The target is a dynein light chain from Plagiorchiida, possibly just one domain of the protein.

Target sequence: MTDKQASVKSTDMPQEMQTEVIDIAKQAVKATQSDGDIASKIKAALDEKFGETWHITVGSSFGSKVSHNEGHFIFFYLGTKAIQAYRFG

Starting nanobody, numbered sequentially along the chain: QVQLVESGGGLVRPGGSLRLSCAASGSISSIYSMGWYRQAPGKQRELVARIYIKGSTRYADSVKGRFTISRDNAKNAVYLQMNSLKPEDTAVYYCNALDVGYPAREYWGQGTQVTVSS

In silico complex, binder last:
């Protein structure tokens, strides 16, 4: 089993928070292959650890623009999967 | 505004012990974790130990079994007990706190020098 390396493309998260979010994402990708299920697992974990309300998008290629709470945005790749996570609301 | 203040650094001989303290002042409403990093001259800063709000801990391999991180919730303080010190532990040690509230921020102390030398 090959552990995928994260490639952070955009974030305003503190470094340690990025590490925690990326680890959660790695576990979610290992647990399931469906993009929707991956997003659901990440959201549940982030809501629990950091408080509601998180919004997660998982796919291979997408454009996106969102408003988010300061310090609560990250966009990164795990292999070919693009993952955007942010907190708003 | 949060301020982190380290203390307890100094000069110690190999095999000795030091206890670092870090106190957070100001309002920290959503601390997720606190920890210690160190940086030796000419080297990158590295994690030494971290303690999370739920009590779990993480250590660098190079310090496992020798260093112990602990937290005093009543005092909003974190401590690093450093035993069996080696010259390789010589560095400036920095306290860090991760606040995951609004906004999310990392806070750093000014650093305290630890020197392990004959």
């Amino acid at each position: 089993m090959t552990d995928k390396q994260a490639s952070v493309k955009s974030t305003d998260m503190p470094q340690e928070m990025q590490t925690e979010v990326i680890d959660i994402a790695k576990q979610a990708v290992k647990a399931t292959q469906s993009d929707g299920d991956i997003a659901s697992k990440i959201k549940a974990a982030l809501d629990e650890k950091f408080g509601e309300t998180w919004h997660i998008t998982v796919g291979s290629s997408f454009g996106s623009k969102v408003s988010h709470n300061e310090g609560h945005f990250i966009f990164f790749y795990l292999g070919t999967k693009a993952i955007q996570a942010y907190r708003f609301g | 505004q949060v301020q982190l203040v380290e203390s307890g650094g100094g000069l110690v001989r190999p095999g000795g012990s030091l206890r670092l303290s870090c106190a957070a002042s100001g309002s920290i409403s959503s601390i997720y974790s606190m920890g210690w990093y160190r940086q030796a001259p000419g080297k990158q800063r590295e994690l030494v130990a971290r303690i999370y709000i739920k009590g779990s801990t993480r250590y660098a391999d190079s310090v496992k079994g020798r260093f112990t991180i602990s937290r005093d919730n009543a005092k909003n303080a974190v401590y690093l007990q450093m035993n069996s010190l080696k010259p390789e532990d010589t560095a400036v040690y920095y306290c860090n706190a991760l606040d995951v509230g609004y906004p999310a921020r990392e806070y750093w102390g000014q650093g305290t020098q630890v020197t392990v030398s004959s």

All structures and binding effects here are computational predictions, with no experimental measurement behind them.

What does Y52R do in the nanobody's CDR2? The modelled interaction gets much stronger. Tyr52 formed a hydrogen bond with Glu20, on a target helix, whereas Arg52 forms a salt bridge with it. A positive charge probably suits this acidic spot better than a neutral hydroxyl. The mutant becomes the running best.

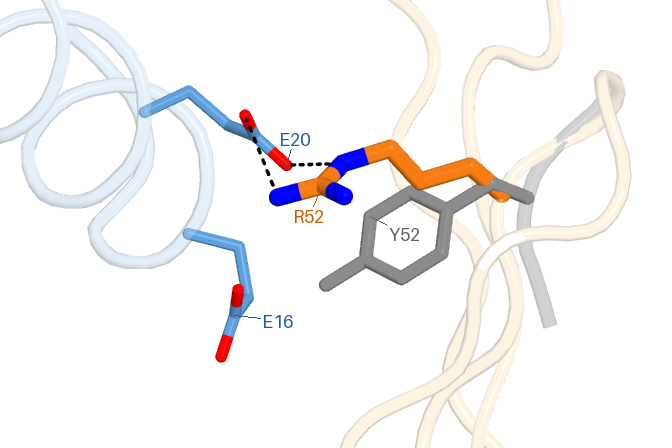
Y52R is shown near target Glu16 and Glu20, with the old side chain gray, the new one orange and target residues blue. The close-ups each come from a single predicted structure, whose polar contacts are dashed; the text goes by what most predictions agree on, which may be fewer bonds.

What happens when R52Y is combined with Y102G and P103S in CDR3? The modelled interaction weakens sharply. Tyr52 trades the salt bridge for a hydrogen bond to target Glu16, and Gly102 only grazes target Asn69, where the tyrosine rested. Ser103 hydrogen-bonds to target Glu70 and binder Arg105 gains a salt bridge there, but binder Val100 loses a backbone hydrogen bond to target His72. Undoing Y52R probably explains some of the loss.

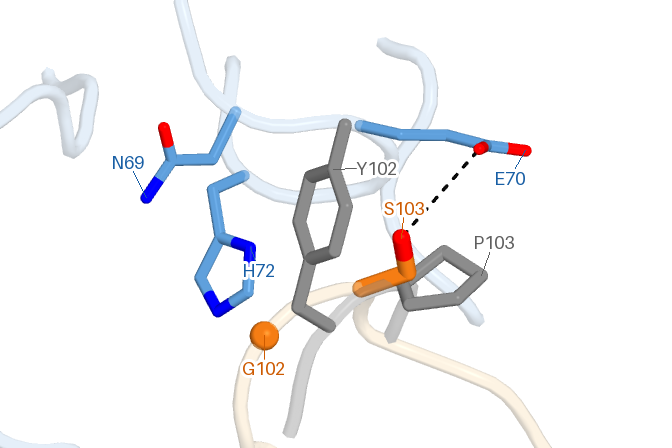
Y102G and P103S are shown with target Asn69, Glu70 and His72.

How do N96I, Y102H and P103R fare together in CDR3? They make the modelled interaction weaker. The nanobody sits differently, with Arg103 forming a salt bridge to target Glu70, which the proline lay against. His102 loses the contact with target Asn69, and position 96 has no lasting contact before or after. A new charge pair evidently does not guarantee a better interface.

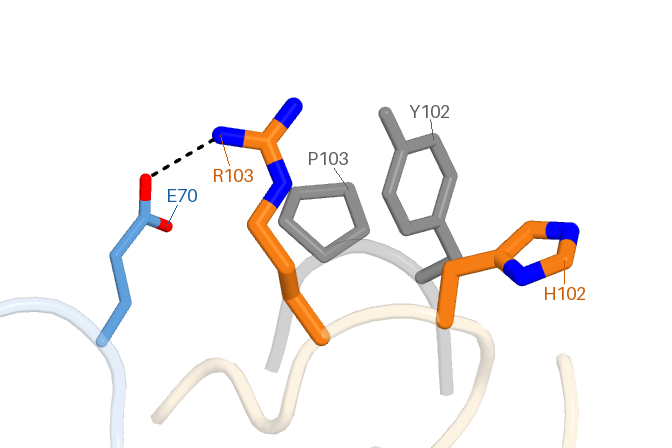
Y102H and P103R appear near target Glu70, with the old binder laid onto the new pose.

What about V100L alone, in CDR3? The modelled interaction becomes far weaker, and the nanobody can no longer be placed reliably. Val100 nestles against target Met17 and Phe50, while its backbone hydrogen-bonds to target His72. Leucine is also hydrophobic but reaches further, which suggests there is little spare room.

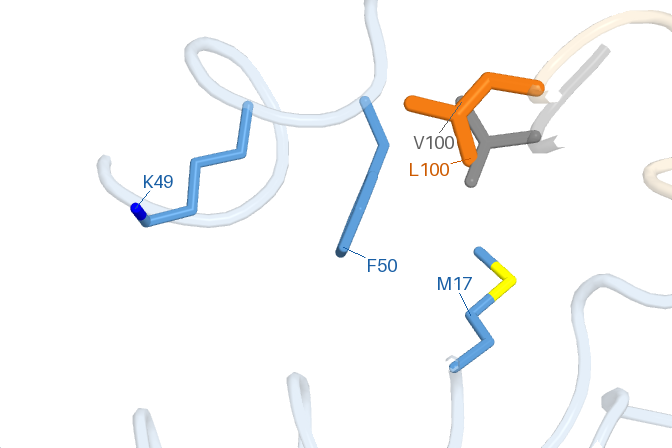
V100L is overlaid on the earlier pose, beside target Met17, Lys49 and Phe50.

What follows from Y32F in CDR1 with L98R and G101D in CDR3? A large weakening of the modelled interaction follows, with no dependable pose. Tyr32 lay against target Glu20, Lys49 and Phe50, Leu98 against Pro14, Glu16 and Met17, and the Gly101 backbone bonded to His72. Charge at the largely nonpolar Leu98 site may be costly, as may restricting a flexible glycine, but the effects cannot be separated.

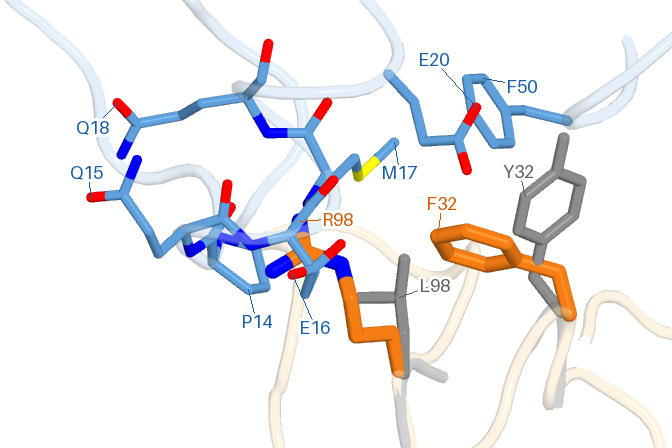
Y32F and L98R are overlaid on the earlier pose, near target residues including Pro14, Glu16, Met17, Glu20 and Phe50.

How does the CDR3 mutant with V100E, Y102K and R105K compare? Its modelled interaction is weaker than that of the running best. In an altered pose, Lys105 forms a salt bridge with target Glu70, whereas the arginine only brushed target Pro14. Glu100 and Lys102 hold no lasting contacts, giving up those with target Met17, Phe50, His72 and Asn69. Glutamate is probably a poor partner for the hydrophobic pair that valine covered.

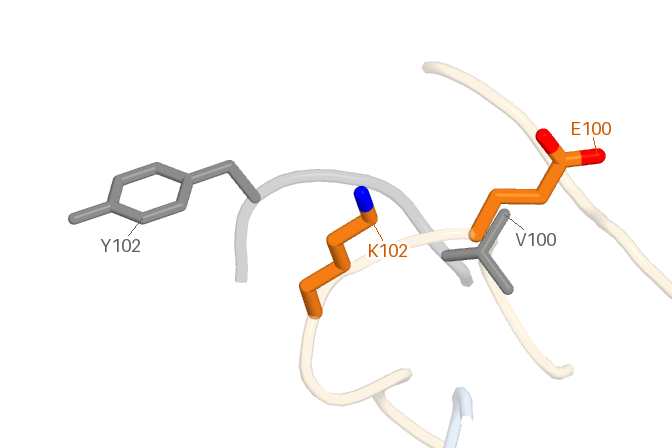
V100E and Y102K are shown with the old binder laid onto the new pose and no target residue near enough to draw.

What is the effect of L98I by itself? The modelled interaction weakens greatly, leaving the nanobody's placement uncertain. Leu98 fits against target Pro14, Glu16 and Met17. Isoleucine is the same size but branches closer to the backbone, so shape seems to matter here beyond hydrophobicity.

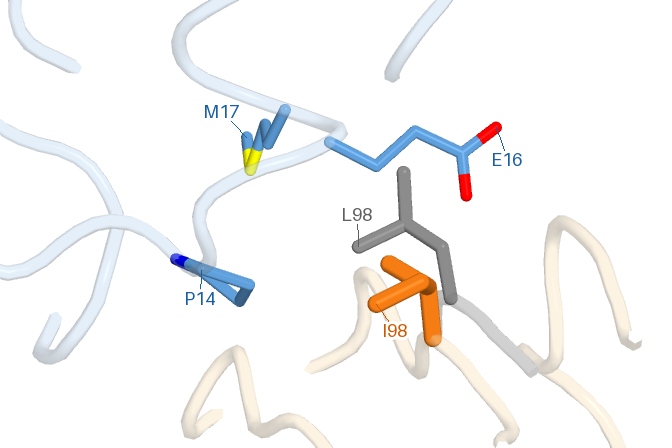
L98I is shown with target Pro14, Glu16 and Met17.

What do R52Y, L98W and V100F produce together? They give a much weaker modelled interaction and no trustworthy pose. The mutant removes the arginine that paired with target Glu20 and puts large rings at both positions touching target Met17. Crowding is plausible, since subtler substitutions at each were already costly.

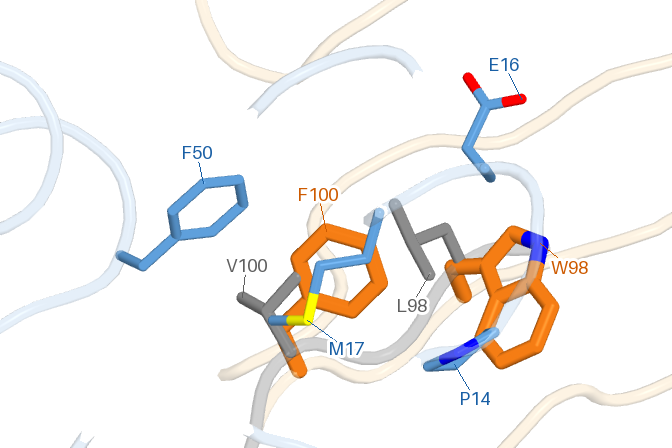
V100F and L98W are shown with target Pro14, Glu16, Met17 and Phe50.

How does R52K perform? The modelled interaction gets weaker. Lys52 keeps the salt bridge to target Glu20, but its charge lies close to target Lys49. Repulsion may account for the difference, with arginine's broader, more dispersed charge better suited to this spot.

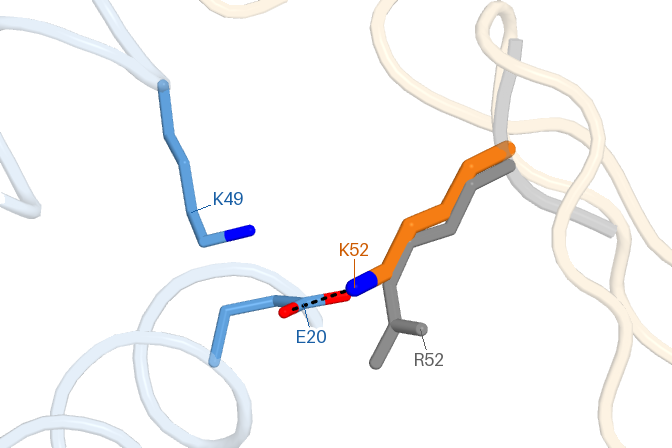
R52K is shown with target Glu20 and Lys49.

What comes of R52Y and I53S in CDR2, together with Y102N? The result is a weaker modelled interaction. Tyr52 touches and hydrogen-bonds to target Glu20 in place of the salt bridge, and binder Arg58 loses its own bridge to target Glu16. Asn102 still meets target Asn69, while position 53 makes no steady contact either way. The missing charge pairs are the likeliest cause.

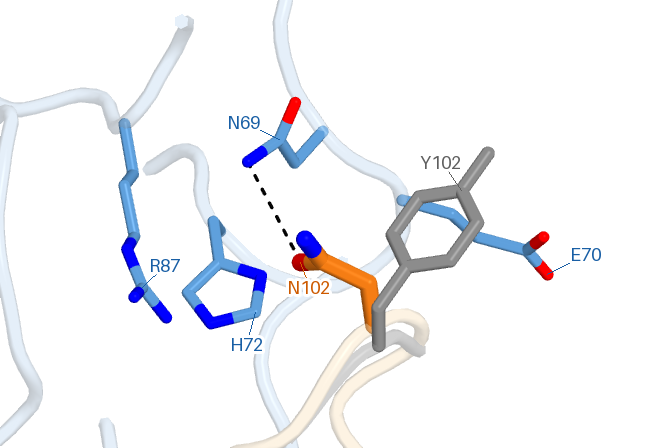
Y102N is shown with target Asn69, Glu70, His72 and Arg87.

What does A104G do in CDR3? It weakens the modelled interaction severely, and no convincing pose emerges. Ala104 tucks against target Pro14 and Gly71 and shares a backbone hydrogen bond with target Glu70. Glycine could still make that bond, so the loss probably reflects the missing methyl group or a floppier loop.

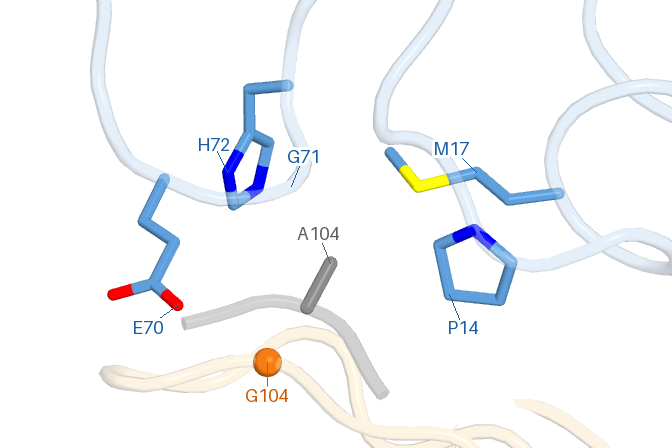
A104G is overlaid on the earlier pose, among target Pro14, Met17, Glu70, Gly71 and His72.

How do L98Y, Y102G and P103S work as a set? The modelled interaction is far weaker, with no reliable binding arrangement. A bulky ring replaces the leucine beside target Pro14 and Met17, and the side chains that rested on target Asn69 and Glu70 are replaced too. Poor fit and a looser CDR3 could both contribute.

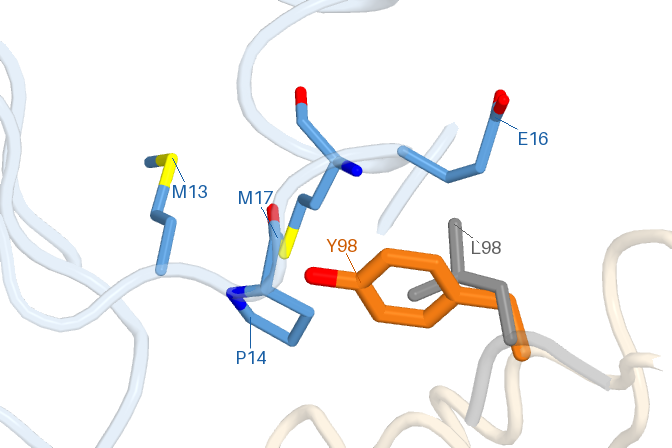
L98Y is overlaid on the earlier pose, near target Met13, Pro14, Glu16 and Met17.

What happens with Y32F, Y102F and A104H? The modelled interaction gets much weaker, and the pose is unresolved. Two tyrosines lose their hydroxyls, one beside target Glu20 and one beside Asn69. Histidine may be too large for alanine's place against target Pro14 and Gly71, though this mutant cannot single out a cause.

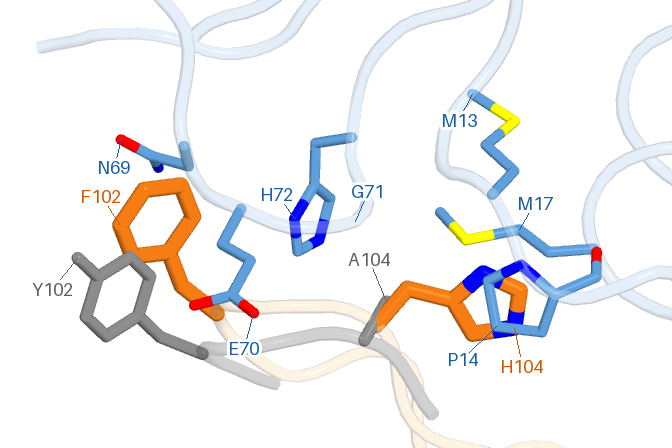
A104H and Y102F are overlaid on the earlier pose, near target residues including Pro14, Asn69, Gly71 and His72.

What about P103L on its own? The modelled interaction weakens a great deal, and the nanobody finds no well-defined position. Pro103 leans on target Glu70, and its ring restricts the backbone. That rigidity may hold neighbouring binder Ala104 in place for its hydrogen bond.

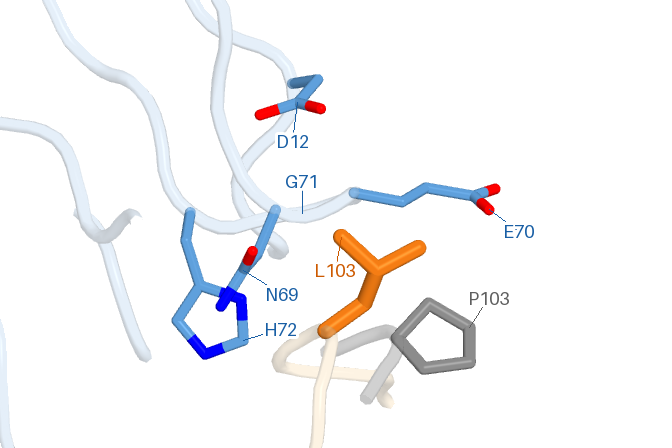
P103L is overlaid on the earlier pose, near target Asp12, Asn69, Glu70, Gly71 and His72.

How does S30N in CDR1 fare alongside I53S and Y102F? The modelled interaction gets stronger. Phe102 lies against target His72 and Arg87 as well as the tyrosine's partner, Asn69. Binder Ala104 gains contact with His72, and binder Arg105 forms a salt bridge with target Glu70. Asn30 newly skims target Phe50, while position 53 still lacks a steady contact. A better-seated CDR3 is a plausible explanation, although the three substitutions arrive together. All are carried forward with Y52R in the new running best.

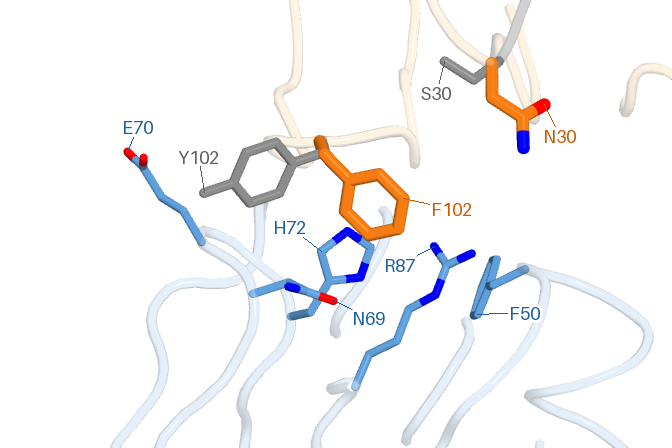
Y102F and S30N are shown with target Phe50, Asn69, Glu70, His72 and Arg87.

What does Y32M do to this design? It leaves the modelled interaction much weaker. Met32 still touches target Glu20, Lys49 and Phe50 but cannot supply tyrosine's hydrogen bond to Glu20. CDR3 also loses contacts: Val100 with target Met17, Ala104 with His72, and Glu106 with the Glu16 backbone. Tyrosine's ring and hydroxyl may therefore steady the wider interface.

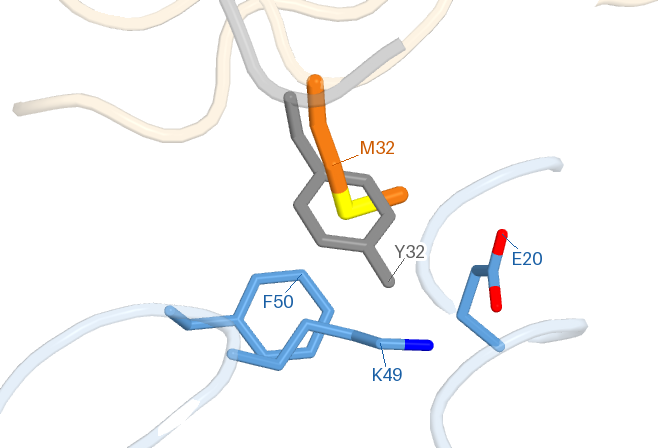
Y32M is shown with target Glu20, Lys49 and Phe50.

What is the result of F102Y alone? The modelled interaction becomes weaker. Tyr102 keeps the contacts with target Asn69, His72 and Arg87 and even adds hydrogen bonds to Asn69 and Arg87, so the contacts do not explain the decline. The comparison does isolate a predicted preference for phenylalanine in this design.

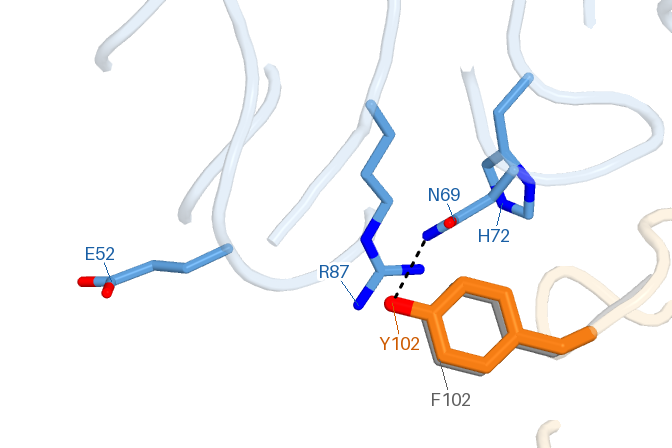
F102Y is shown with target Glu52, Asn69, His72 and Arg87.

How do Y32F and S33E in CDR1 combine with L98N? They weaken the modelled interaction drastically, and no credible pose remains. Phe32 lacks the hydroxyl that bonded to target Glu20, and Glu33 puts a negative charge where serine grazed target Glu16. Asn98 brings a polar group to leucine's site against target Pro14 and Met17. Any of these could contribute.

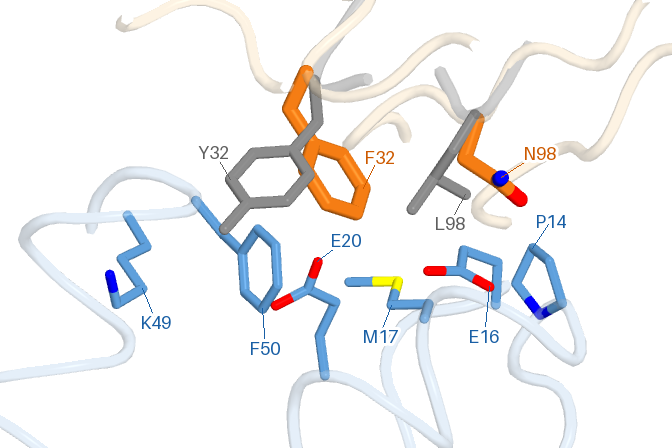
Y32F and L98N are overlaid on the earlier pose, near target Pro14, Glu16, Met17, Glu20, Lys49 and Phe50.

Which design is best overall? It is the one carrying S30N, Y52R, I53S and Y102F. Its modelled interaction is far stronger than the starting nanobody's, although the predicted interface is only moderately certain.

Final sequence: QVQLVESGGGLVRPGGSLRLSCAASGSISNIYSMGWYRQAPGKQRELVARIRSKGSTRYADSVKGRFTISRDNAKNAVYLQMNSLKPEDTAVYYCNALDVGFPAREYWGQGTQVTVSS

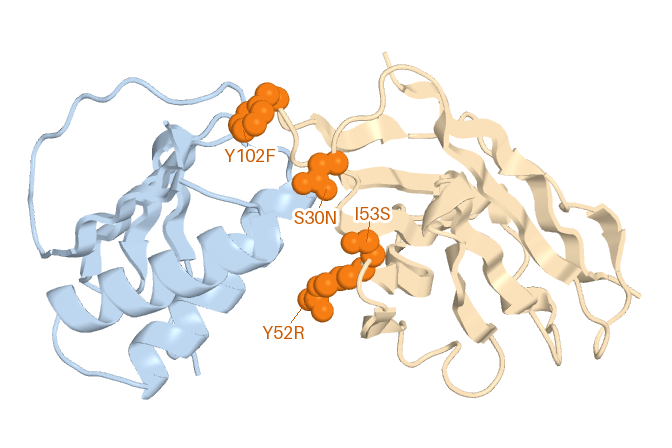
The final complex shows the target in pale blue and the binder in pale orange, with side chains that differ from the start as orange spheres.

What does this target want from a binder? The predictions favor arginines facing its acidic helix: binder Arg52 against Glu20, and Arg50 and Arg58 against Glu16. They favor tyrosine at binder position 32, bonding to target Glu20 while covering Lys49 and Phe50. Around target Pro14, Met17 and Phe50, they favor closely fitted nonpolar side chains, namely binder Leu98, Val100 and Ala104. Along the target loop from Asn69 to His72, the preferred binder has Phe102, a rigid Pro103, backbone hydrogen bonds from Gly101 and Ala104, and Arg105 paired with Glu70.

The predictions argue against lysine or tyrosine at binder position 52, methionine at 32, and even small changes of shape at 98, 100 and 104, or replacing Pro103. An added salt bridge or hydrogen bond is not enough by itself to strengthen the modelled interaction.